Scientist: The target is an N-acetyltransferase from Sphaerotilaceae: MDYRLCPATPADDSWQLAIYASTRADELVLAGWPPAQCEAFLRQQHEAQQRHYKTHFPRSVCYLILVGDDVAGRLWLDERGERLHILDIALLPAWRGQGVGTRCLRALIGQGRALGIQVELHNPARRLYERLGFVPDGEPQGLHQPLFRPATQPEECLP

The starting minibinder is: QSEDDILYKASKLIKHIAAVIIKAKKNGENLEEVIKKLKKEVEEFQRKYPPNNFFFKFLFSILKV

Here is the predicted structure of the unmutated complex.
Amino acid sequence: MDYRLCPATPADDSWQLAIYASTRADELVLAGWPPAQCEAFLRQQHEAQQRHYKTHFPRSVCYLILVGDDVAGRLWLDERGERLHILDIALLPAWRGQGVGTRCLRALIGQGRALGIQVELHNPARRLYERLGFVPDGEPQGLHQPLFRPATQPEECLP
Amino acid sequence: QSEDDILYKASKLIKHIAAVIIKAKKNGENLEEVIKKLKKEVEEFQRKYPPNNFFFKFLFSILKV
């Protein structure tokens, strides 16, 4: 399934909130709050994440992942010296399990640079990262495990 | 450390706690013991960072306290 990356603009905030909210469904089910309280909580958390990333990673770029005309998710990248760090990758539920995320990650791998990501300790996507050649990058840091993928072999970088 | 940084860290704690509870239910673990340990993590977070009422209210809803 073909996709493209477009830098997000302030006009895309509602899509970024929707993507963010879709990653928080399990917590909302457990809390059992009324919808209005959930929406207020999610907006607060989303805005805090946006400001946190922009303050601490001011050169990072958030891309929307598009399939045709549809927003499928986001990919937030930060240049970190020799590495390209994935601050966040997330798909809307309708686009999960269709290979879009894997193709995004394989395209990053094909660019040749070493990749980093921090994965929540219980995140089931960790197995996907391991299959793609990511390995532990030291000990867990708080609630996350840093992962690292070394720079891609030249034959894997061919267009 | 800014309020946005605290809320960001709180977000990570909430996701972690939810994931641990869901995994414990799936695995048939002793949920009371799991929640007891998670409450200690919350108390440590509260000591390090000023509380956010939305965060702690939400968090204790998922811990059923």

All structures and binding effects here come from computation, not measurement.

The first mutant has arginine in place of the binder's Lys12, Lys57 and Phe58, and proline in place of Leu13. On the target, Lys12 touches His144, Leu13 touches Leu143, Lys57 meets Trp33, and Phe58 nestles among Glu27, Leu28, Ala31, Trp33 and Phe41. Is predicted binding worse or better?

Colleague: Worse, so the starting design remains our template. Positions 12 and 13 keep their partners, but Arg57 loses contact and Arg58 holds only the target's Ala31. Removing a ring from a largely nonpolar patch probably hurts, and proline may strain the first helix.

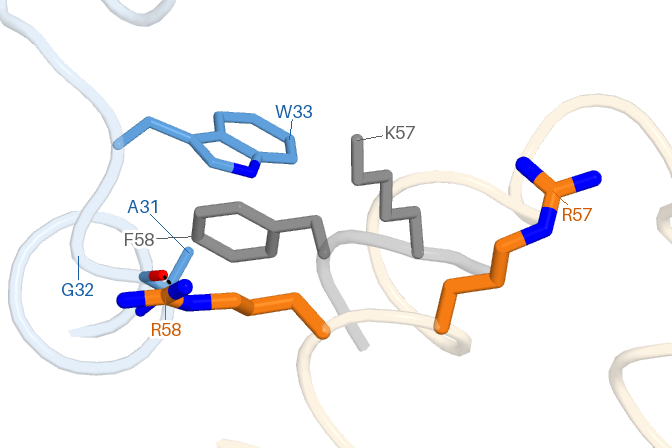
Arginines in place of Phe58 and Lys57 near the target's Ala31, Gly32 and Trp33, with old side chains gray, new ones orange and target residues blue. Dashes in these pictures mark polar contacts in a single prediction; a bond that most other predictions lack is treated as absent in the text.

Scientist: Take tryptophan in place of Asp4 and Phe55, histidine in place of Lys15, and tyrosine in place of Ile62. Asp4 forms a salt bridge with the target's Arg51, Lys15 with its Glu27 and Glu120. Ile62 touches its Leu30 and Ala31, and Phe55 has no steady partner. Is binding gained or reduced?

Colleague: Greatly reduced, the predictions say. The binder shifts, and although both tryptophans find contacts, positions 4 and 15 lose their salt bridges and Asp5 leaves the target's His52 and His56. The added bulk apparently cannot replace those polar links.

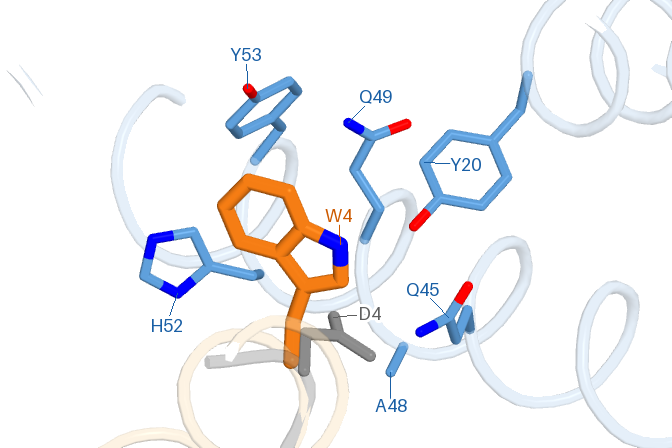
Tryptophan in place of Asp4, with the target's Ala48, Gln49, His52 and Tyr53.

Scientist: What about arginine in place of Lys15, that partner of the target's glutamates, and leucine in place of Phe58, the ring beside its Trp33? What happens to affinity?

Colleague: It falls in the model. Arg15 reproduces lysine's contacts, whereas Leu58 loses the target's Glu27 and Ala31. I suspect the smaller side chain fills that patch less well.

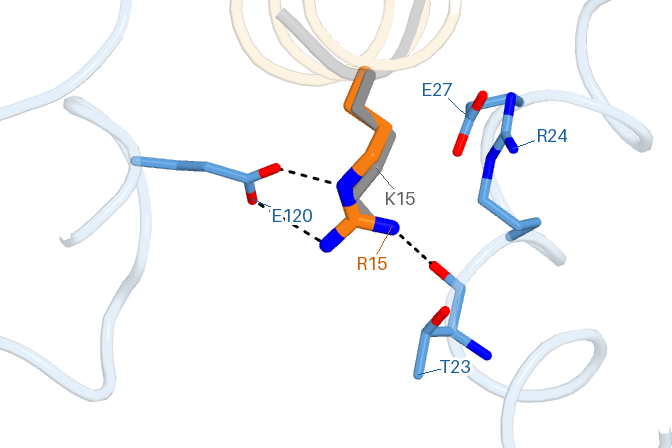
Arginine in place of Lys15, with the target's Thr23, Arg24, Glu27 and Glu120.

Scientist: Tyr8 lies against the target's Gln49, His52 and Tyr53. Is binding worse or better with arginine in place of Tyr8 and isoleucine in place of Phe58, from the Trp33 patch?

Colleague: Far worse, by prediction. Arg8 retains only the target's His52, Ile58 loses its Glu27 and Leu28, and the binder's Asp5 gives up its hydrogen bonds. Both sites may need a broad aromatic face.

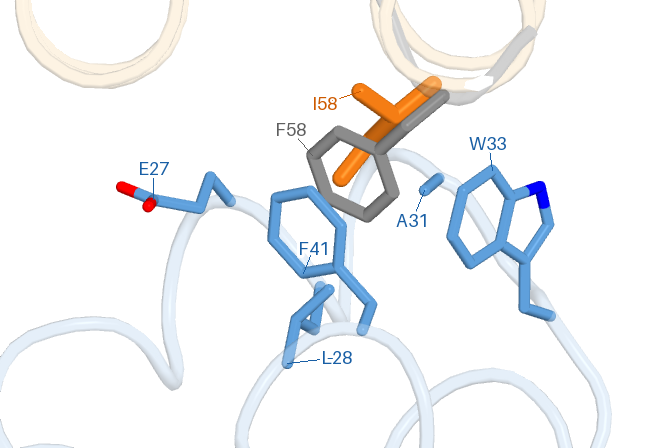
Isoleucine in place of Phe58, with the target's Glu27, Leu28, Ala31, Trp33 and Phe41.

Scientist: Consider glycine in place of Ser11, threonine in place of Phe54, alanine in place of Phe55, and aspartate in place of Ser61. Ser11 hydrogen-bonds to the target's Tyr20 and Arg24, and Ser61 to its Trp33. Phe54 touches its Trp33, Ala40, Phe41 and Gln44, while Phe55 is free. Is binding gained or reduced?

Colleague: Gained, as modelled, and this becomes the template. Gly11 bonds through its backbone to the target's Arg24, Thr54 bonds to its Gln44, and Asp61 to its Trp33 and Gln37. Smaller residues may let the helices settle more closely, though no change can be credited alone.

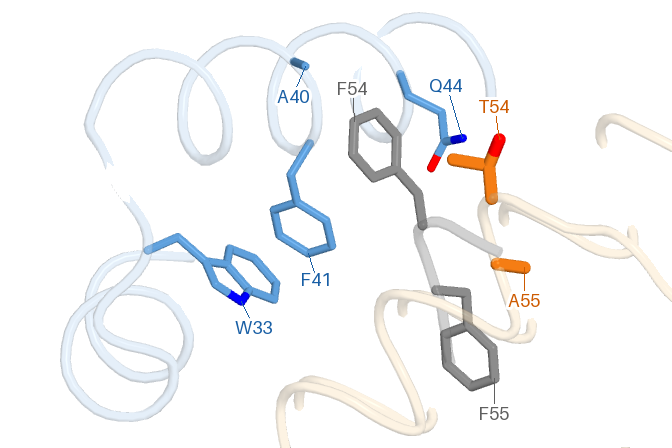
Threonine in place of Phe54 and alanine in place of Phe55, with the target's Trp33, Ala40, Phe41 and Gln44.

Scientist: Lys57 now grazes the target's Gln37, and Val65 its Leu30. What do glutamine in place of Lys57 and threonine in place of Val65 do to affinity?

Colleague: Nothing meaningful; predicted affinity holds steady, and the template stays. Gln57 brushes the target's Trp33 and Thr65 has no lasting contact. Both positions seem peripheral.

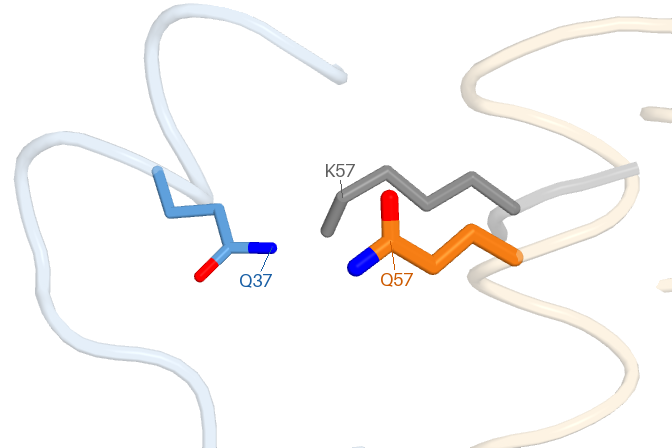
Glutamine in place of Lys57, near the target's Gln37.

Scientist: Take asparagine in place of Tyr8, isoleucine in place of His16, histidine in place of Lys23, and glutamate in place of Lys57. Tyr8 covers the target's Gln49, His52 and Tyr53, His16 touches its Leu143, and the lysines skim its His122 and Gln37. Worse or better?

Colleague: Predicted binding is much worse. Ile16 and His23 add contact, but Asn8 keeps only the target's His52. As with arginine there, the missing ring is a plausible cause.

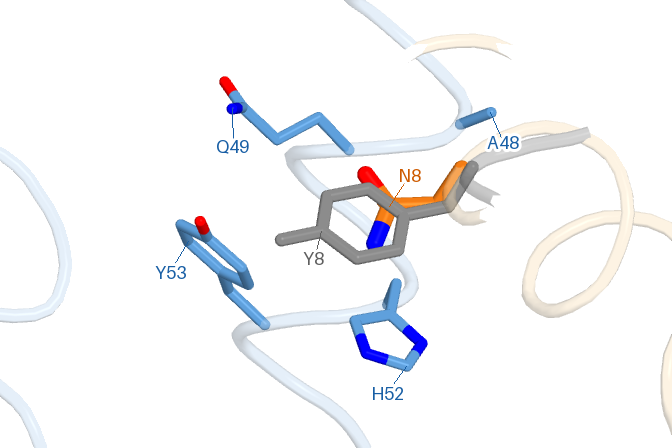
Asparagine in place of Tyr8, with the target's Ala48, Gln49, His52 and Tyr53.

Scientist: Asp5 hydrogen-bonds to the target's His52 and His56, Lys12 now pairs with its Glu120, Leu13 touches its Leu143, and Val65 grazes its Leu30. Is binding gained or reduced with tyrosine in place of Asp5, asparagine in place of Lys12, histidine in place of Leu13, and alanine in place of Val65?

Colleague: Reduced, in the prediction. Tyr5 merely leans on the target's His52, and Asn12 loses the salt bridge. His13 and Ala65 still make contact, so the lost polar links are likelier causes.

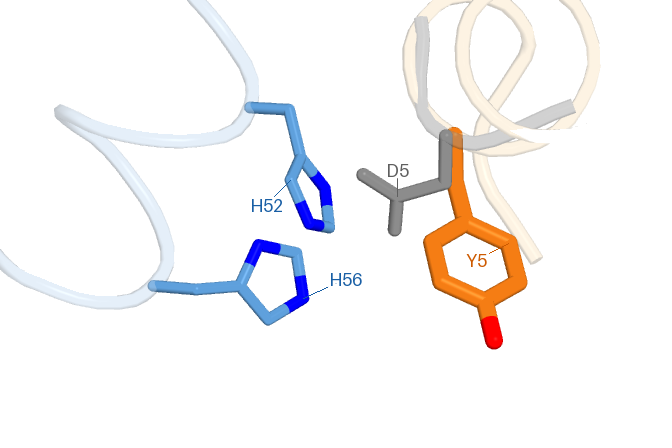
Tyrosine in place of Asp5, with the target's His52 and His56.

Scientist: Leu7 rests against the target's Gln44 and Ala48, and Lys57 skims its Gln37. What does phenylalanine in place of both do to affinity?

Colleague: It lowers the computed affinity. Phe7 reaches the target's Phe41, while Phe57 stays marginal. The binder's Asp5, Ile14 and Lys15 each lose a contact, so the ring at 7 may nudge the helix out of position.

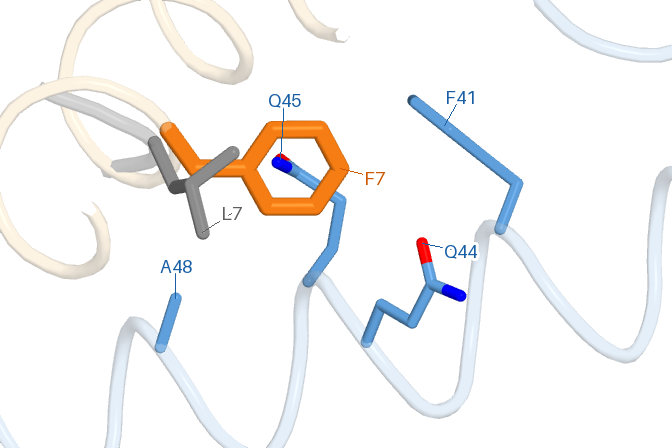
Phenylalanine in place of Leu7, with the target's Phe41, Gln44, Gln45 and Ala48.

Scientist: Consider valine in place of Leu7, arginine in place of Ile14, methionine in place of Ala18, and phenylalanine in place of Ile21. On the target, these originally touch Gln44 and Ala48, Glu27 and Phe41, Glu27, and Leu30, respectively. Worse or better?

Colleague: Worse, as computed. Val7 keeps its partners and Met18 adds the target's Leu30, which Phe21 loses. Arg14 pairs with the target's Glu27 but sits near its Arg24, where repulsion may offset the gain.

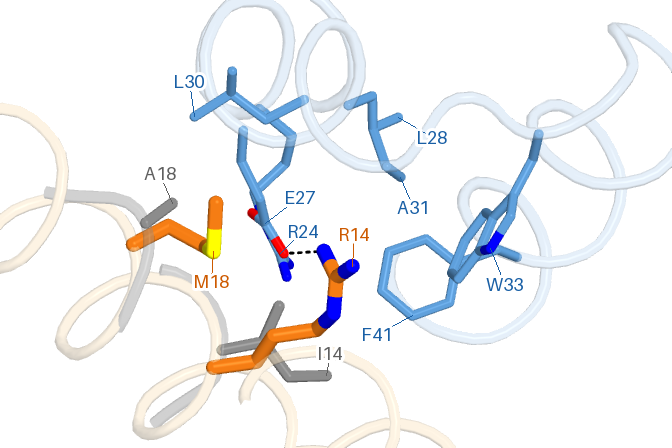
Arginine in place of Ile14 and methionine in place of Ala18, with the target's Arg24, Glu27, Leu30, Trp33 and Phe41.

Scientist: Is binding gained or reduced with phenylalanine in place of Tyr8, beside the target's His52 and Tyr53, and valine in place of Lys12, beside its Glu120 and His144?

Colleague: Neither; predicted binding is about the same, so neither change is kept. Phe8 preserves tyrosine's contacts, suggesting the hydroxyl is dispensable. Val12 trades the salt bridge for contact with the target's Leu143, so that bridge seems replaceable.

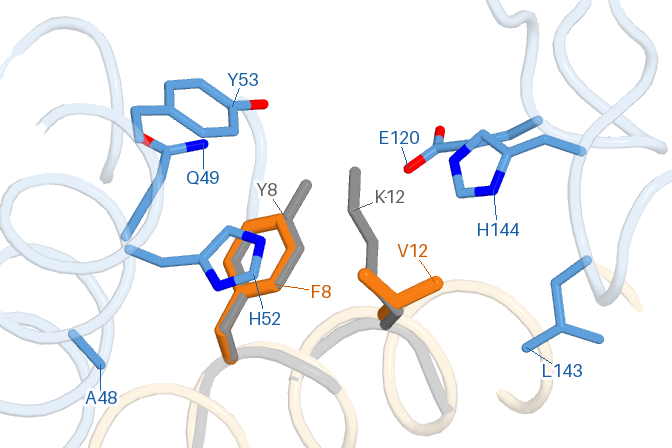
Phenylalanine in place of Tyr8 and valine in place of Lys12, with the target's His52, Tyr53, Glu120, Leu143 and His144.

Scientist: Lys25 grazes the target's Leu30, and Phe58 now meets its Trp33 and Phe41. What do tyrosine in place of Lys25 and tryptophan in place of Phe58 do to affinity?

Colleague: They raise the predicted affinity, and both enter the template. Trp58 keeps those aromatic neighbours and extends to the target's Gln44 and Gln45. Tyr25 has no steady partner, so the larger ring at 58 is the likelier contributor.

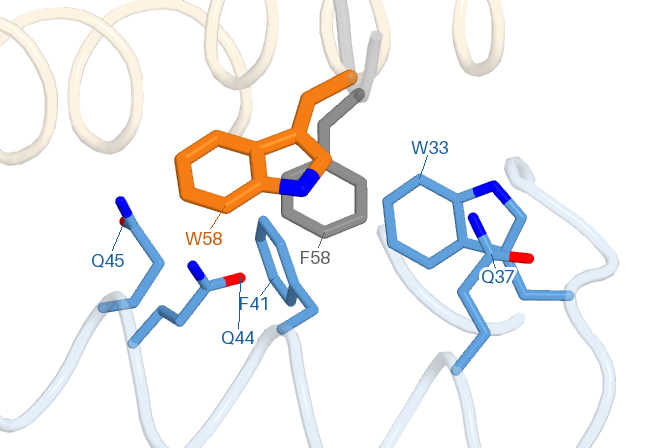
Tryptophan in place of Phe58, with the target's Trp33, Gln37, Phe41, Gln44 and Gln45.

Scientist: Take threonine in place of His16 and Lys23, histidine in place of Ala18, and phenylalanine in place of Trp58. His16 touches the target's Leu143, Lys23 skims its His122, Ala18 faces its Asp26 and Glu27, and Trp58 spans Trp33 to Gln45. Worse or better?

Colleague: Far worse in the model. The threonines gain contacts, but the binder shifts, Gly11 loses its backbone bond, and Phe58 touches only the target's Gln37. Histidine may be too bulky at 18, compounding the smaller ring at 58.

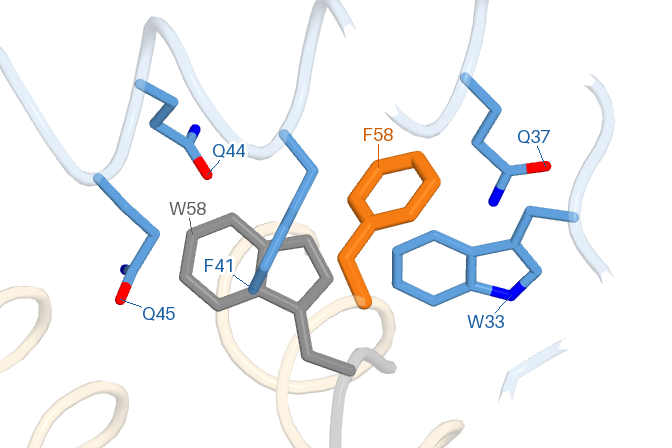
Phenylalanine in place of Trp58, with the target's Trp33, Gln37, Phe41, Gln44 and Gln45.

Scientist: Lys15 touches the target's Glu27 and pairs with its Glu120, while Trp58 lies against its Trp33, Phe41, Gln44 and Gln45. Is binding gained or reduced with arginine in place of Lys15 and phenylalanine in place of Trp58?

Colleague: Predicted binding is reduced. Arg15 adds hydrogen bonds to the target's Thr23 but approaches its positive Arg24, and Phe58 loses both glutamines. Either could contribute.

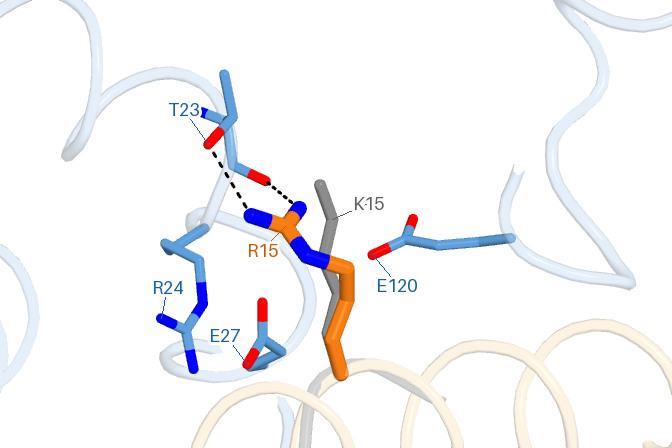
Arginine in place of Lys15, with the target's Thr23, Arg24, Glu27 and Glu120.

Scientist: Consider phenylalanine in place of Leu7, aspartate in place of Lys12 and Glu41, and valine in place of Ile21. Leu7's backbone bonds to the target's Gln45, Lys12 bonds to its His144, Glu41 brushes its Leu143, and Ile21 touches its Leu30. What happens to affinity?

Colleague: It drops sharply, by prediction. Asp12 loses the target's His144 and brings negative charge near its Glu120, probably causing repulsion. Phe7 presses against the target's Gln44 and Gln45 and may crowd out the binder's Trp58, which loses Gln44.

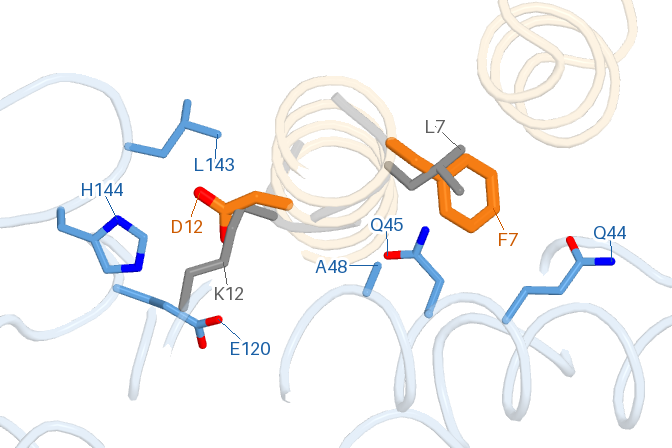
Phenylalanine in place of Leu7 and aspartate in place of Lys12, with the target's Gln44, Gln45, Glu120 and His144.

Scientist: Tyr8 now touches the target's Ala48, Gln49, His52 and Tyr53, and Glu29 has no steady partner. Is binding worse or better with phenylalanine in place of Tyr8 and aspartate in place of Glu29?

Colleague: Neither; it is essentially unchanged in the model, and the template stands. Phe8 loses only the target's Ala48, and Asp29 stays free. Again the ring seems to be what matters.

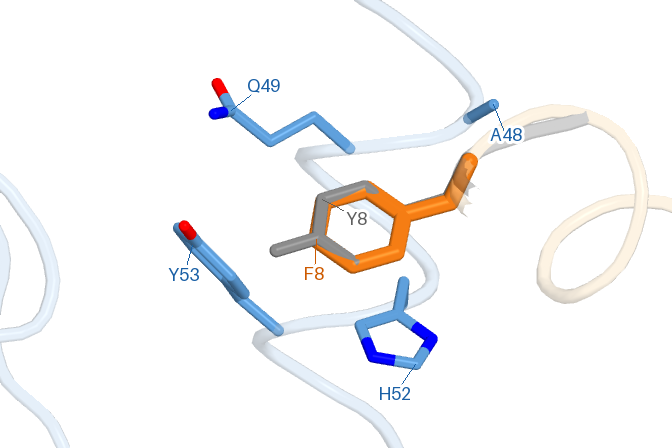
Phenylalanine in place of Tyr8, with the target's Ala48, Gln49, His52 and Tyr53.

Scientist: Take serine in place of Leu7 and Thr54, asparagine in place of Gly11, and lysine in place of Leu13. The backbones of Leu7 and Gly11 bond to the target's Gln45 and Arg24, Leu13 touches its Leu143, and Thr54 grazes its Gln44. Gained or reduced?

Colleague: Predicted binding is greatly reduced. No reliable binding arrangement emerges, so contacts cannot explain it. Asparagine might not fit at 11, and losing both leucines removes nonpolar surface.

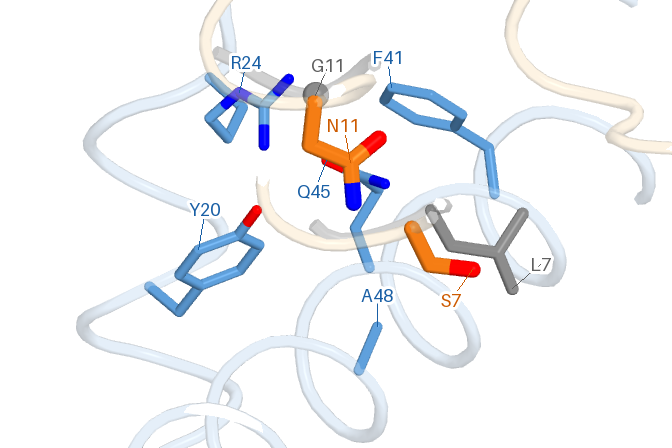
Serine in place of Leu7 and asparagine in place of Gly11, overlaid on the template's pose near the target's Tyr20, Arg24 and Gln45.

Scientist: What do glutamate in place of Lys57, which skims the target's Gln37, and phenylalanine in place of Trp58, which reaches its Gln44 and Gln45, do to affinity?

Colleague: They lower it, as modelled. Glu57 makes no lasting contact. Phe58 keeps the target's Trp33 and Phe41 and settles toward its Glu27, Leu28 and Ala31, which apparently does not compensate for leaving the glutamines.

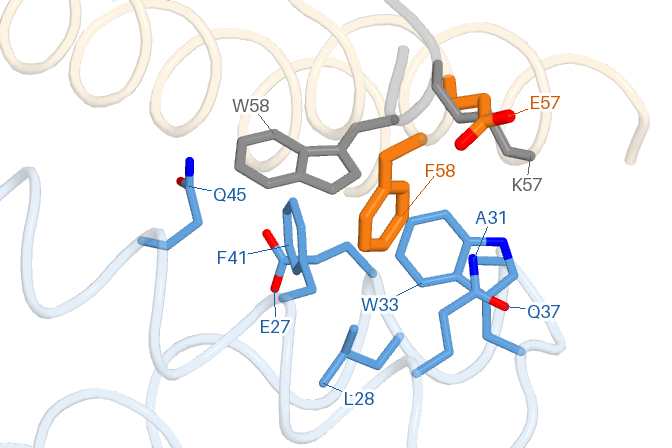
Phenylalanine in place of Trp58 and glutamate in place of Lys57, with the target's Glu27, Leu28, Ala31, Trp33, Phe41 and Gln45.

Scientist: Consider phenylalanine in place of Tyr8 and Trp58, tyrosine in place of His16, and aspartate in place of Glu41. Tyr8 lies by the target's His52 and Tyr53, Trp58 spans its Trp33 to Gln45, His16 touches its Leu143, and Glu41 brushes that leucine. Worse or better?

Colleague: Worse, according to the prediction. Tyr16 adds the target's Leu121, Asp41 has no partner, and Phe58 again misses Gln44 and Gln45. Since Phe8 is tolerated elsewhere, losing tryptophan is the leading suspect.

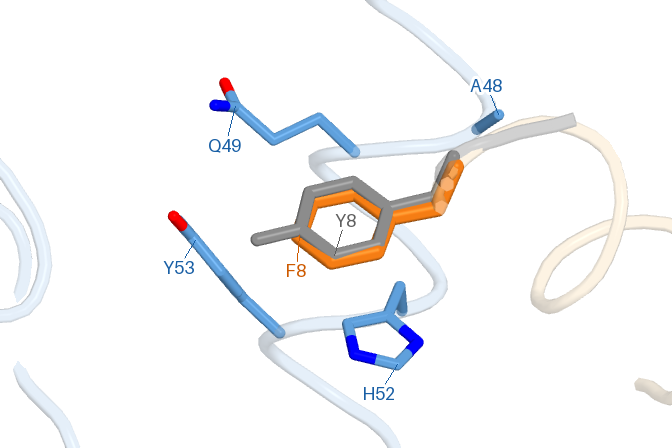
Phenylalanine in place of Tyr8, with the target's Ala48, Gln49, His52 and Tyr53.

Scientist: Which design comes out best overall?

Colleague: The template carrying Gly11, Tyr25, Thr54, Ala55, Trp58 and Asp61. It is predicted to bind far better than the start, with a confidently modelled interface. Its sequence is: QSEDDILYKAGKLIKHIAAVIIKAYKNGENLEEVIKKLKKEVEEFQRKYPPNNTAFKWLFDILKV

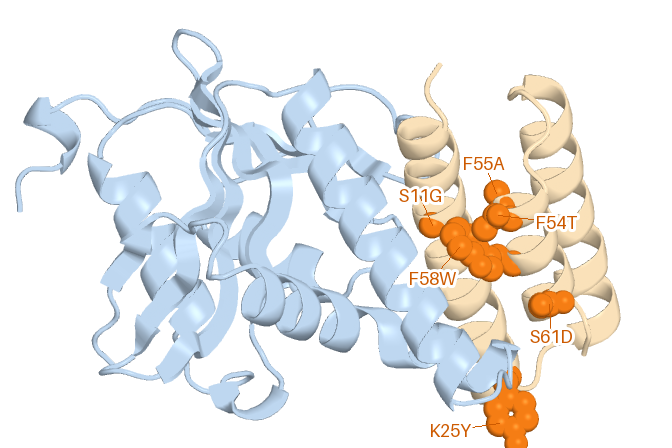
The final complex, with the target pale blue, the binder pale orange and side chains that differ from the start as orange spheres.

Scientist: What does this target want from a binder?

Colleague: The predictions favor aromatic anchors: tryptophan at binder position 58, against the target's Trp33, Phe41, Gln44 and Gln45, and tyrosine or phenylalanine at 8, against its His52 and Tyr53. They favor aspartates at 4 and 5 for the target's Arg51, His52 and His56, lysine at 15 for its Glu120, and aspartate at 61 for its Trp33. Elsewhere along the first helix, they favor small residues at 11 and 18 and aliphatic ones at 7, 13, 14 and 21.

Because the changes come in groups, individual preferences remain inferences. Still, the predictions argue against losing the ring at 8, shrinking 58, adding bulk at 7, 11 or 18, putting proline in the first helix, or placing negative charge at 12, beside the target's Glu120.